# Mutating a minibinder against an HNH nuclease domain-containing protein

The target is an HNH nuclease domain-containing protein from Sordariomycetes.

Target sequence: MVQLVTVALHHRDHFSVGNARRVFDKQAYHWSIMIIPEGGQSENCHSFDATDASHINPVTFRMNNPTMDWWFRSELDITPRRHEKLLGRIVIGEMPDEVSGEELGEFFQGIPLPLKNTNPQQSSVTWIMDAIQALQEKGWTHDFDLDRFKNFAVTYADEKMKGAEAEEPDLKFYESWKASVL

Starting binder sequence: MPRRLVRITAVNEDGEEATYELWEDDPEIQSDRGDGASLNELQLLLAIRALDALGVTDEAPYDEAAARFQ

Structure prediction before any mutation:
């Protein structure tokens, strides 16, 4: 029995449209890993990403993460439909269903977070590429060219931005279904 | 009183200006779901909005802004 390994693409509101979409390029979207249990595409998924989000606490009026430092986020047993910004998910591999969400959290927590103030700039895309390499080393993803995958994923997200919202978050298989790759 | 996090002013060749500000209580940065909006990205986003407001149609000024706020 297996769990699906996916890259999930999320729109970033104003970053994902118009001139911002072009300027921000692959960073116009937020990228995360989503693990999907067999037969459970709408529930009990696990989500992992690197984020630098900040927020003003409405009780204390203090900004959380005011320096916008990168931090690792792990969300277990989520319902993907509740992620309003989720555009779709690209299947890149599979792993045994015996690998728990906690084990996955520890695995992904070991992936180096993006560094601030670097040239070239680092982002969630940086973290995802490192995560894919780690997954490839485990044998949990298909072996494929990362630069071509980045272009495929962004094109996929662009197409989802134009389409009507679906009841279920989309699920697209990478390379193993080459006749359907667009 | 909230603090100003970002202020961007774009100026065209005719001296016309567009200024945009982002304050720490603005909705774009109030999400705790981690949409990944760094200060550099917010600066660039506001620069893009300023250029749009000035009616800039060439891509070069946008690319120059991107190089500045990387």
């Amino acid at each position: 029995m297996v769990q699906l390994v996916t890259v999930a693409l999320h729109h970033r509101d104003h970053f994902s449209v118009g001139n911002a979409r072009r300027v921000f390029d692959k960073q116009a979207y937020h990228w995360s890993i989503m693990i999907i249990p067999e037969g459970g595409q709408s529930e009990n998924c696990h989500s992992f990403d690197a984020t630098d989000a900040s927020h003003i606490n409405p009780v204390t009026f203090r900004m959380n993460n005011p320096t916008m430092d990168w931090w690792f986020r792990s969300e277990l047993d989520i319902t993907p439909r509740r992620h309003e910004k989720l555009l779709g998910r690209i299947v890149i591999g599979e792993m045994p269903d015996e690998v728990s969400g906690e084990e996955l959290g520890e695995f992904f927590q070991g992936i180096p977070l993006p560094l601030k103030n670097t040239n070239p700039q680092q982002s969630s895309v940086t973290w995802i590429m490192d995560a894919i390499q780690a997954l490839q080393e485990k044998g949990w993803t298909h072996d494929f060219d990362l630069d071509r995958f980045k272009n495929f994923a962004v094109t996929y997200a662009d197409e989802k931005m134009k389409g009507a919202e679906a009841e279920e978050p989309d699920l697209k298989f990478y390379e193993s279904w080459k006749a359907s790759v667009l | 009183m909230p603090r100003r996090l970002v202020r961007i002013t774009a100026v065209n060749e005719d001296g016309e200006e567009a200024t945009y500000e982002l304050w720490e209580d603005d909705p774009e940065i109030q999400s705790d779901r981690g949409d990944g909006a760094s200060l550099n990205e917010l600066q660039l986003l506001l620069a893009i909005r300023a250029l749009d407001a000035l009616g800039v149609t060439d891509e070069a000024p946008y690319d120059e802004a991107a190089a500045r706020f990387q």

Every structure and binding outcome here is a computed prediction, not a measurement.

## Trial 1: E41I

E41, in the binder's second helix, forms a salt bridge with target R12, rests against target F15 and F24, and lies near the like-charged target D52. Once E41I is made, the binder is predicted to grip the target more loosely than the starting design, which remains the baseline.

The variant has no reliable placement on the target. Isoleucine could suit the aromatic rings, but it cannot pair with arginine, so the missing salt bridge is a likely cause.

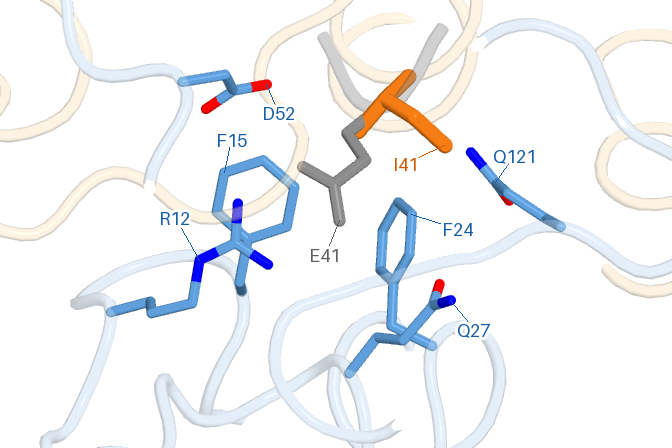
E41I near target R12, F15, F24 and D52, with the old side chain in gray, the new one in orange and target residues in blue. In every panel, a dashed line is a polar contact in that particular model; the discussion ignores those that don't recur across predictions.

## Trial 2: L42G

Next along the binder's helix, L42 only grazes target F15. The computed binding call for L42G is essentially no change, and the baseline stays.

Glycine makes no lasting target contact, and the backbone hydrogen bond from binder R33 to target R73 disappears. The leucine apparently adds little to the interface.

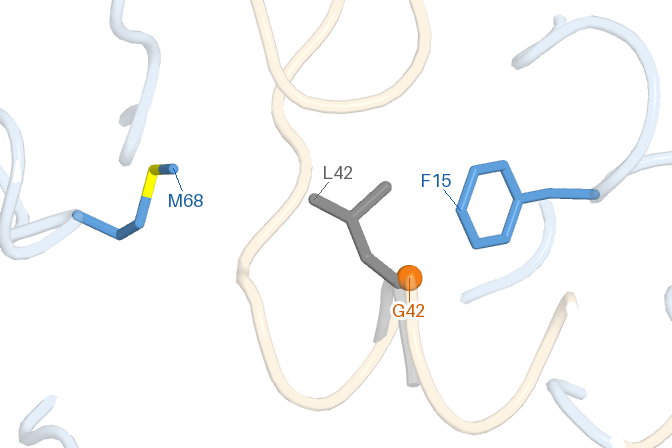
L42G with target F15 and M68.

## Trial 3: L5S

L5 sits in the binder's first strand, with no consistent target contact. Carrying L5S, the binder is expected to attach with about equal firmness, so the mutation is not kept.

Serine also stays off the target, which probably explains the tie. Hydrogen bonds appear elsewhere without a clear benefit, from binder D35 to target H30 and S124 and from binder R49 to target H14.

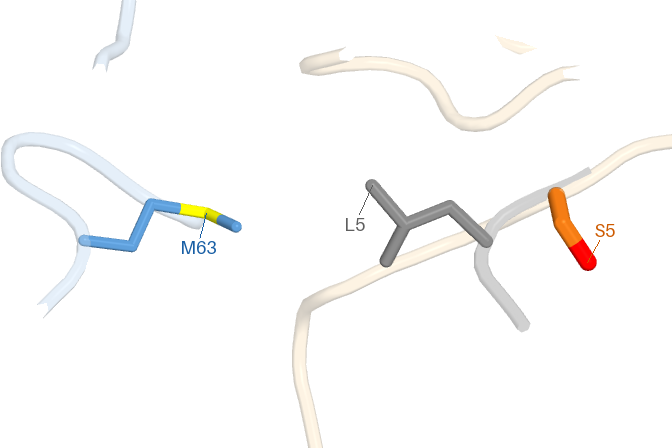
L5S with target M63.

## Trial 4: D35F and E41R

Binder loop residue D35 forms a salt bridge with target K85 but lies close to the negative target D13, while binder E41 pairs with target R12. As a result of D35F and E41R, predicted affinity decreases, and the baseline stands.

No dependable bound structure emerges. Arginine at binder position 41 would face the positive target R12, and the loss with E41I also suggests that an acid belongs here. The effect of D35F cannot be separated out.

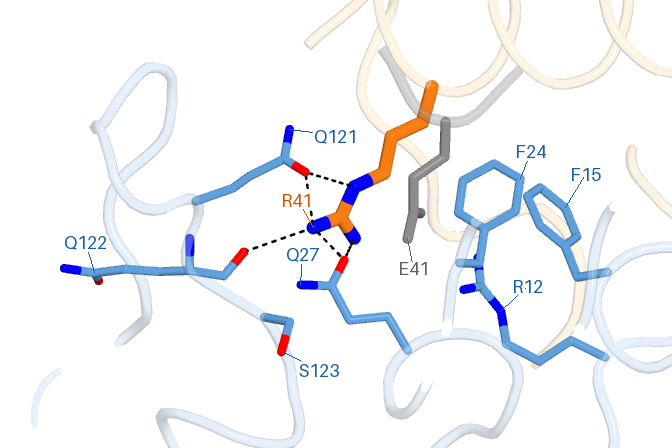
E41R with target residues including R12, F15, F24 and Q27.

## Trial 5: E24I, L44F and Q70T

Binder E24, in a loop, touches target I56, and L44, in the second helix, nestles against target V23 and F24. The binder's terminal Q70 brushes target N119 and Q121. All told, the E24I, L44F and Q70T variant is predicted to bind more weakly, and it is dropped.

Its position on the target is too uncertain to reveal new contacts. Phenylalanine may be too bulky for the space that leucine fills, though either other mutation could be responsible.

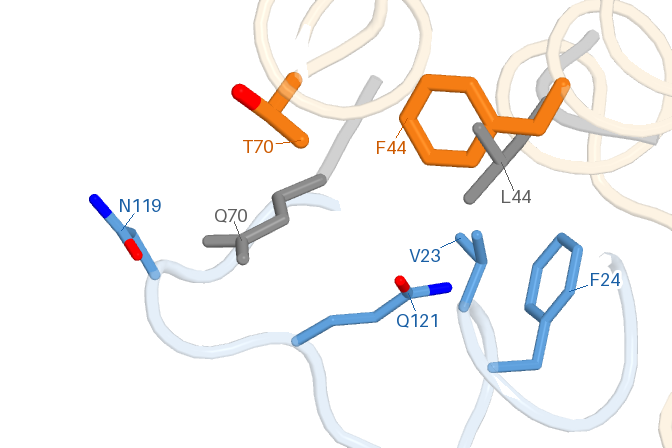
L44F and Q70T with target V23, F24, N119 and Q121.

## Trial 6: S31A

S31, in the binder's first helix, lightly touches target A53, S54 and H55. With S31A made, the binder is modeled to grip more tightly, and this variant becomes the baseline.

Alanine has no persistent target contact. Elsewhere, binder Y62 settles against target V23, and binder R33 loses its backbone hydrogen bond to target R73. These contacts do not clearly explain the gain. Alanine favors helices more than serine does, so it may steady the binder's own structure.

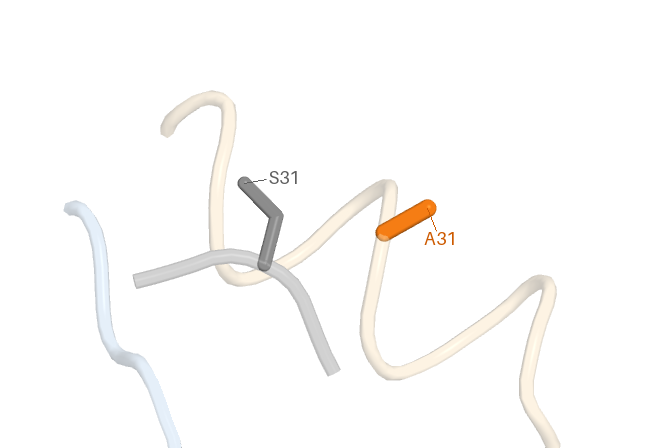
S31A, with the old binder overlaid on the new pose and no target residue near enough to draw.

## Trial 7: E59R and D63T

E59 and D63, in the binder's third helix, each form a salt bridge with target R22. The predicted call for E59R with D63T is a large loss, so the baseline keeps both acids.

The variant cannot be placed with confidence. Electrostatics offers a likely reason: threonine removes a negative partner of target R22, while arginine turns attraction into repulsion. How much each contributes is unknown.

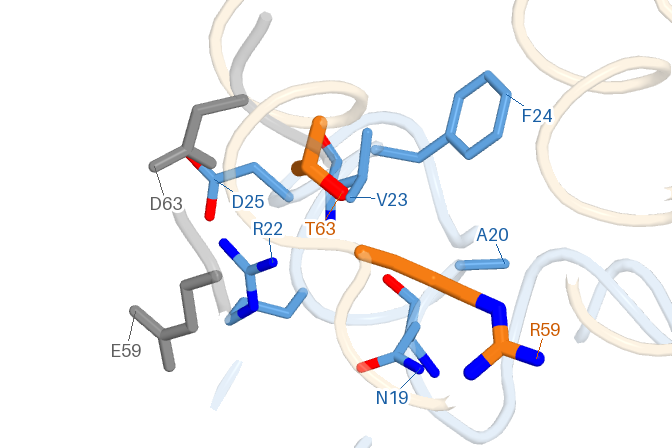
E59R and D63T overlaid on the earlier design's pose, near target N19, R22, V23 and D25.

## Trial 8: N40L and L45F

In the binder's second helix, N40 has no regular target partner, and L45 lies against target H14 and F15. Carrying N40L and L45F, the binder is expected to attach less firmly, and neither is retained.

Binder L40 just reaches target Q121, while F45 keeps the leucine's partners and adds target A20 and F24. Contacts also appear elsewhere, so the loss has no obvious source. The larger ring may crowd a surface that neighboring binder residues already cover.

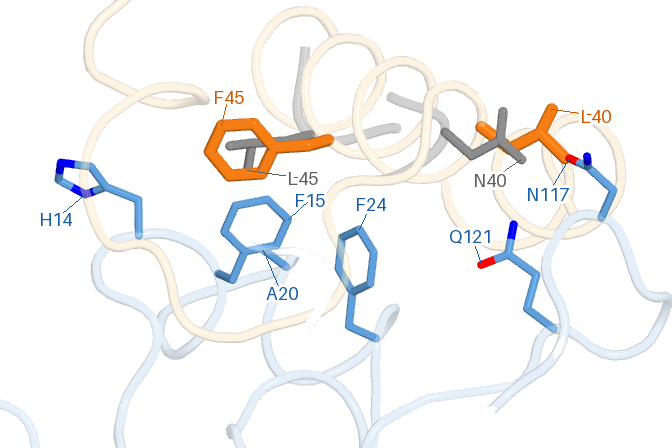
L45F and N40L with target H14, F15, A20, F24 and Q121.

## Trial 9: A37D and S38V

In the loop before the binder's second helix, A37 leans on target F15, and S38 skims target D52 and M68. With A37D and S38V, computed affinity decreases, leaving the baseline unchanged.

Binder D37 loses the contact with target F15, V38 only grazes target D52, and G36 gives up its backbone hydrogen bond to target R12. A charged group is plausibly a poor substitute for a methyl beside an aromatic ring, although the branched valine could also disturb the loop.

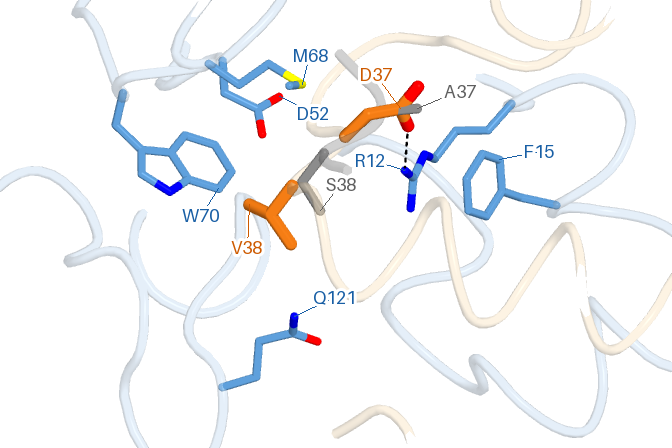
A37D and S38V with target R12, F15, D52 and M68.

## Trial 10: T9S and D32Y

Binder T9, in the first strand, makes no stable target contact, while D32, in the first helix, hydrogen bonds to target H14. Altogether, the T9S and D32Y variant is predicted to bind more strongly, and both mutations join S31A in the baseline.

Binder S9 remains unengaged. Y32 lies against target D13, H14 and F15 and hydrogen bonds to the histidine's side chain and backbone. Tyrosine offers a broad ring as well as a polar tip, making it the likelier contributor, though it is not tested alone.

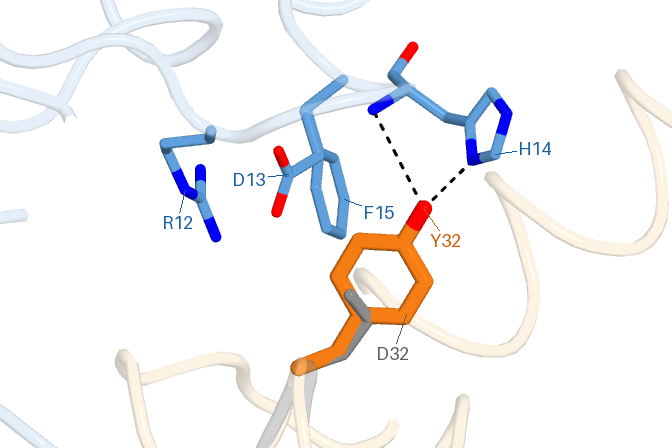
D32Y with target R12, D13, H14 and F15.

## Trial 11: E13Q and L39P

Both positions lie in binder loops, where E13 has no lasting target contact and L39 brushes target M68. Once E13Q and L39P are made, the predicted grip is far looser than the baseline's, and both are discarded.

Binder Q13 stays unengaged, and P39 sits against target M68. However, binder Y32 loses its packing with target D13 and F15 and its hydrogen bond to the backbone of target H14. Proline restricts backbone geometry, so it may reshape the loop and displace the tyrosine.

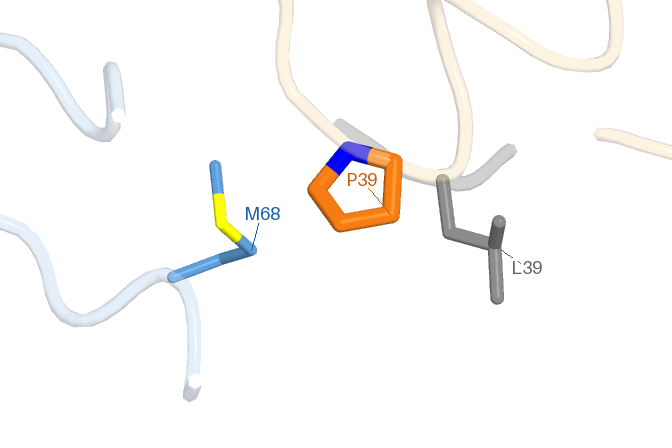
L39P with target M68.

## Trial 12: M1K, D35F and E59D

The binder's M1 has no regular target contact. Its D35 pairs with target K85 near the like-charged target D13, and its E59 pairs with target R22. The computed binding call for M1K, D35F and E59D is a gain, and all three enter the baseline.

Binder K1 remains free, D59 preserves the salt bridge, and F35 rests against target H10, H30 and K85. The binder also shifts, bringing its I8 against target R73 and E75 and letting its R4 hydrogen bond to the backbone of target D77. Binder Y32 loses its contact with target D13 and its hydrogen bonds to target H14.

Phenylalanine may help by adding packing and relieving repulsion, but no single mutation can take the credit. Its presence here does suggest that E41R is the main problem in trial 4.

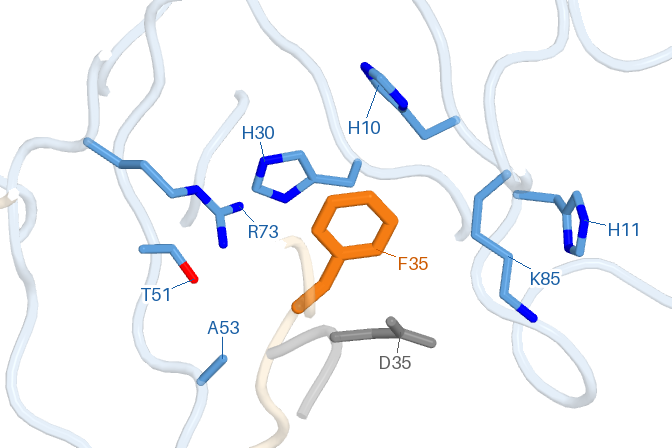
D35F with target residues including H10, H30, R73 and K85.

## Trial 13: E13K

In the shifted baseline, binder loop residue E13 makes glancing contact with target W70, L113 and L115. After E13K, predicted affinity roughly holds, and the baseline keeps glutamate.

The lysine touches target D69, and binder V11 gains packing with target F72, while binder N12 and E16 lose theirs with target W71. These and other exchanges may cancel out.

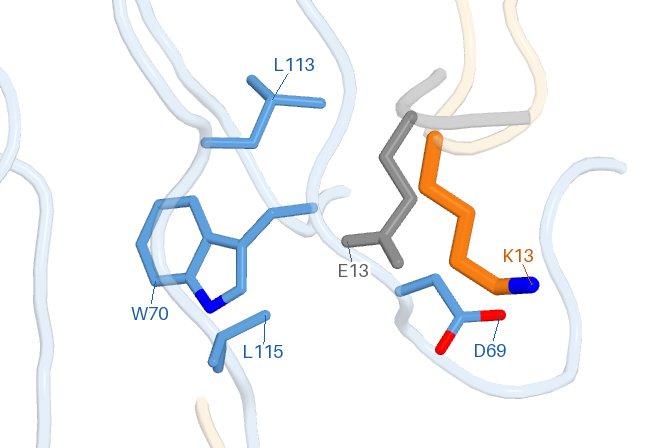
E13K with target D69, W70, L113 and L115.

## Trial 14: I8V, S9G and R33L

In the binder's first strand, I8 contacts target R73 and E75, and S9 bonds backbone to backbone with target S74. Binder loop residue R33 forms a salt bridge with target E75 and hydrogen bonds to target H83 and the backbone of target R82. All told, the I8V, S9G and R33L variant is modeled to bind more weakly, and it is set aside.

The binder moves, its V8 and G9 disengage, and its V11 loses a backbone pairing with target F72. Binder L33 instead meets target M63 and M68 and bonds through its backbone to target S54. Losing arginine's polar contacts and loosening the strand with glycine could each contribute.

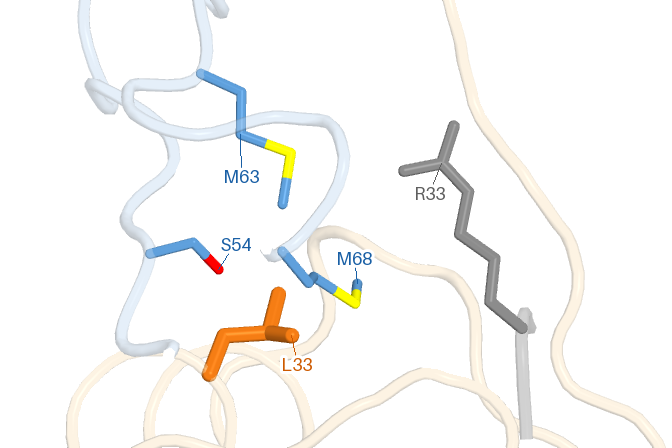
R33L with target S54, M63 and M68, the old binder overlaid on the new pose.

## Trial 15: I8V, E28R and Y32F

Binder I8 lies against target R73 and E75. In the binder's first helix, E28 grazes target P58, while Y32 now rests on target H55 and bonds through its backbone to target R73. Carrying I8V, E28R and Y32F, the binder is expected to attach less firmly, so the baseline stays.

Binder V8 retains only target E75, R28 settles on target P58, and F32 keeps its backbone bond but leaves target H55. Binder Q30 also loses hydrogen bonds to the target backbone, although binder R4 and R7 gain contacts. Reduced packing may explain the result, but the mutations cannot be judged separately.

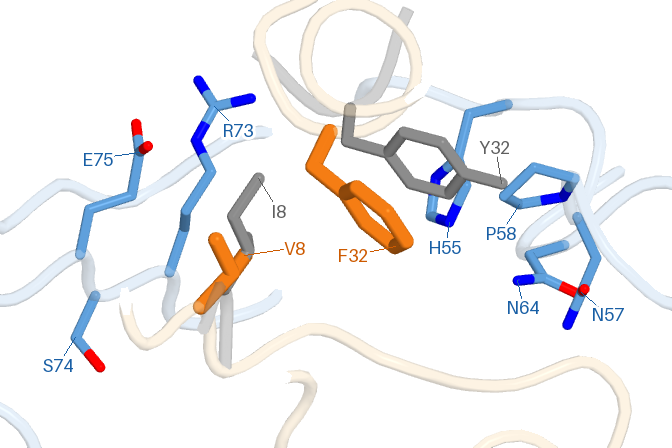
Y32F and I8V with target H55, P58, R73 and E75.

## Trial 16: V6E, R49Y and D59K

Binder V6, in the first strand, skims target E75 and I78, and R49, in the second helix, brushes target H14. Binder D59 pairs with target R22. As a result of V6E, R49Y and D59K, predicted affinity falls sharply, and none is kept.

Binder E6 has no stable contact, Y49 packs and hydrogen bonds with target H14, and K59 puts a positive charge beside target R22. The binder shifts, losing the contacts of its I8 and the bond from its R4 to target D77. Repulsion at target R22 would fit trial 7 as well, and a new acid near target E75 may add to the cost.

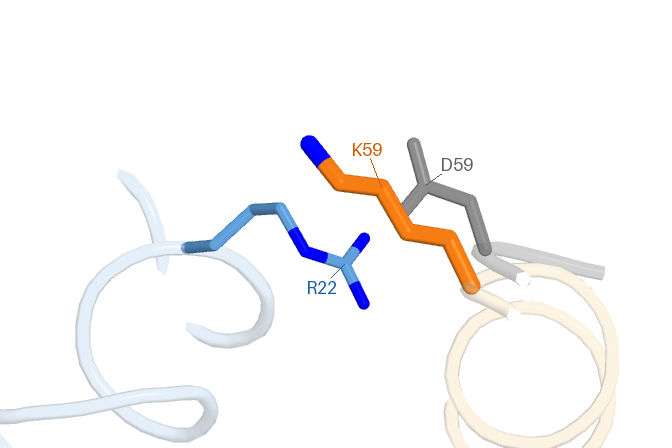
D59K with target R22.

## The resulting design: M1K, T9S, S31A, D32Y, D35F and E59D

The best design comes from trial 12. It has a confidently modeled interface and is predicted to bind far more strongly than the starting binder.

Final binder sequence: KPRRLVRISAVNEDGEEATYELWEDDPEIQAYRGFGASLNELQLLLAIRALDALGVTDDAPYDEAAARFQ

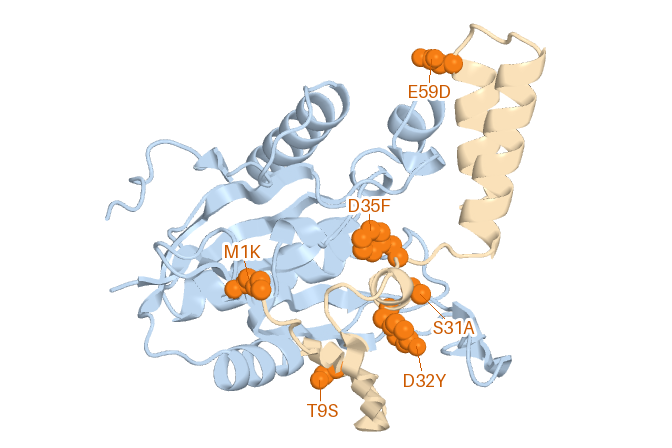
The whole final complex, with the target in pale blue, the binder in pale orange and side chains that differ from the start as orange spheres.

## What this target wants from a binder

The predictions favor acids facing the target's R12 and R22. Binder E41 serves the former, while D63 and either acid at position 59 serve the latter. Nearby, modest nonpolar side chains at binder A37, L44, L45 and I48 cover the target patch around F15, V23 and F24, and binder D52 and Y62 hydrogen bond to target N19.

In the binder's first helix and the following loop, the favored combination is alanine at 31, tyrosine at 32, arginine at 33 facing target E75, and phenylalanine at 35 against target H10, H30 and K85. The binder's first strand extends the interface, with I8 packing against the target and the backbones of S9 and V11 pairing with target S74 and F72.

Because most mutations come in groups, the warnings are partly inference. The predictions argue against removing the acid at binder position 41 or placing a positive charge at 59. They also suggest avoiding phenylalanine at 44 or 45, aspartate at 37, proline at 39, and trimming the strand at 8 and 9 to valine and glycine.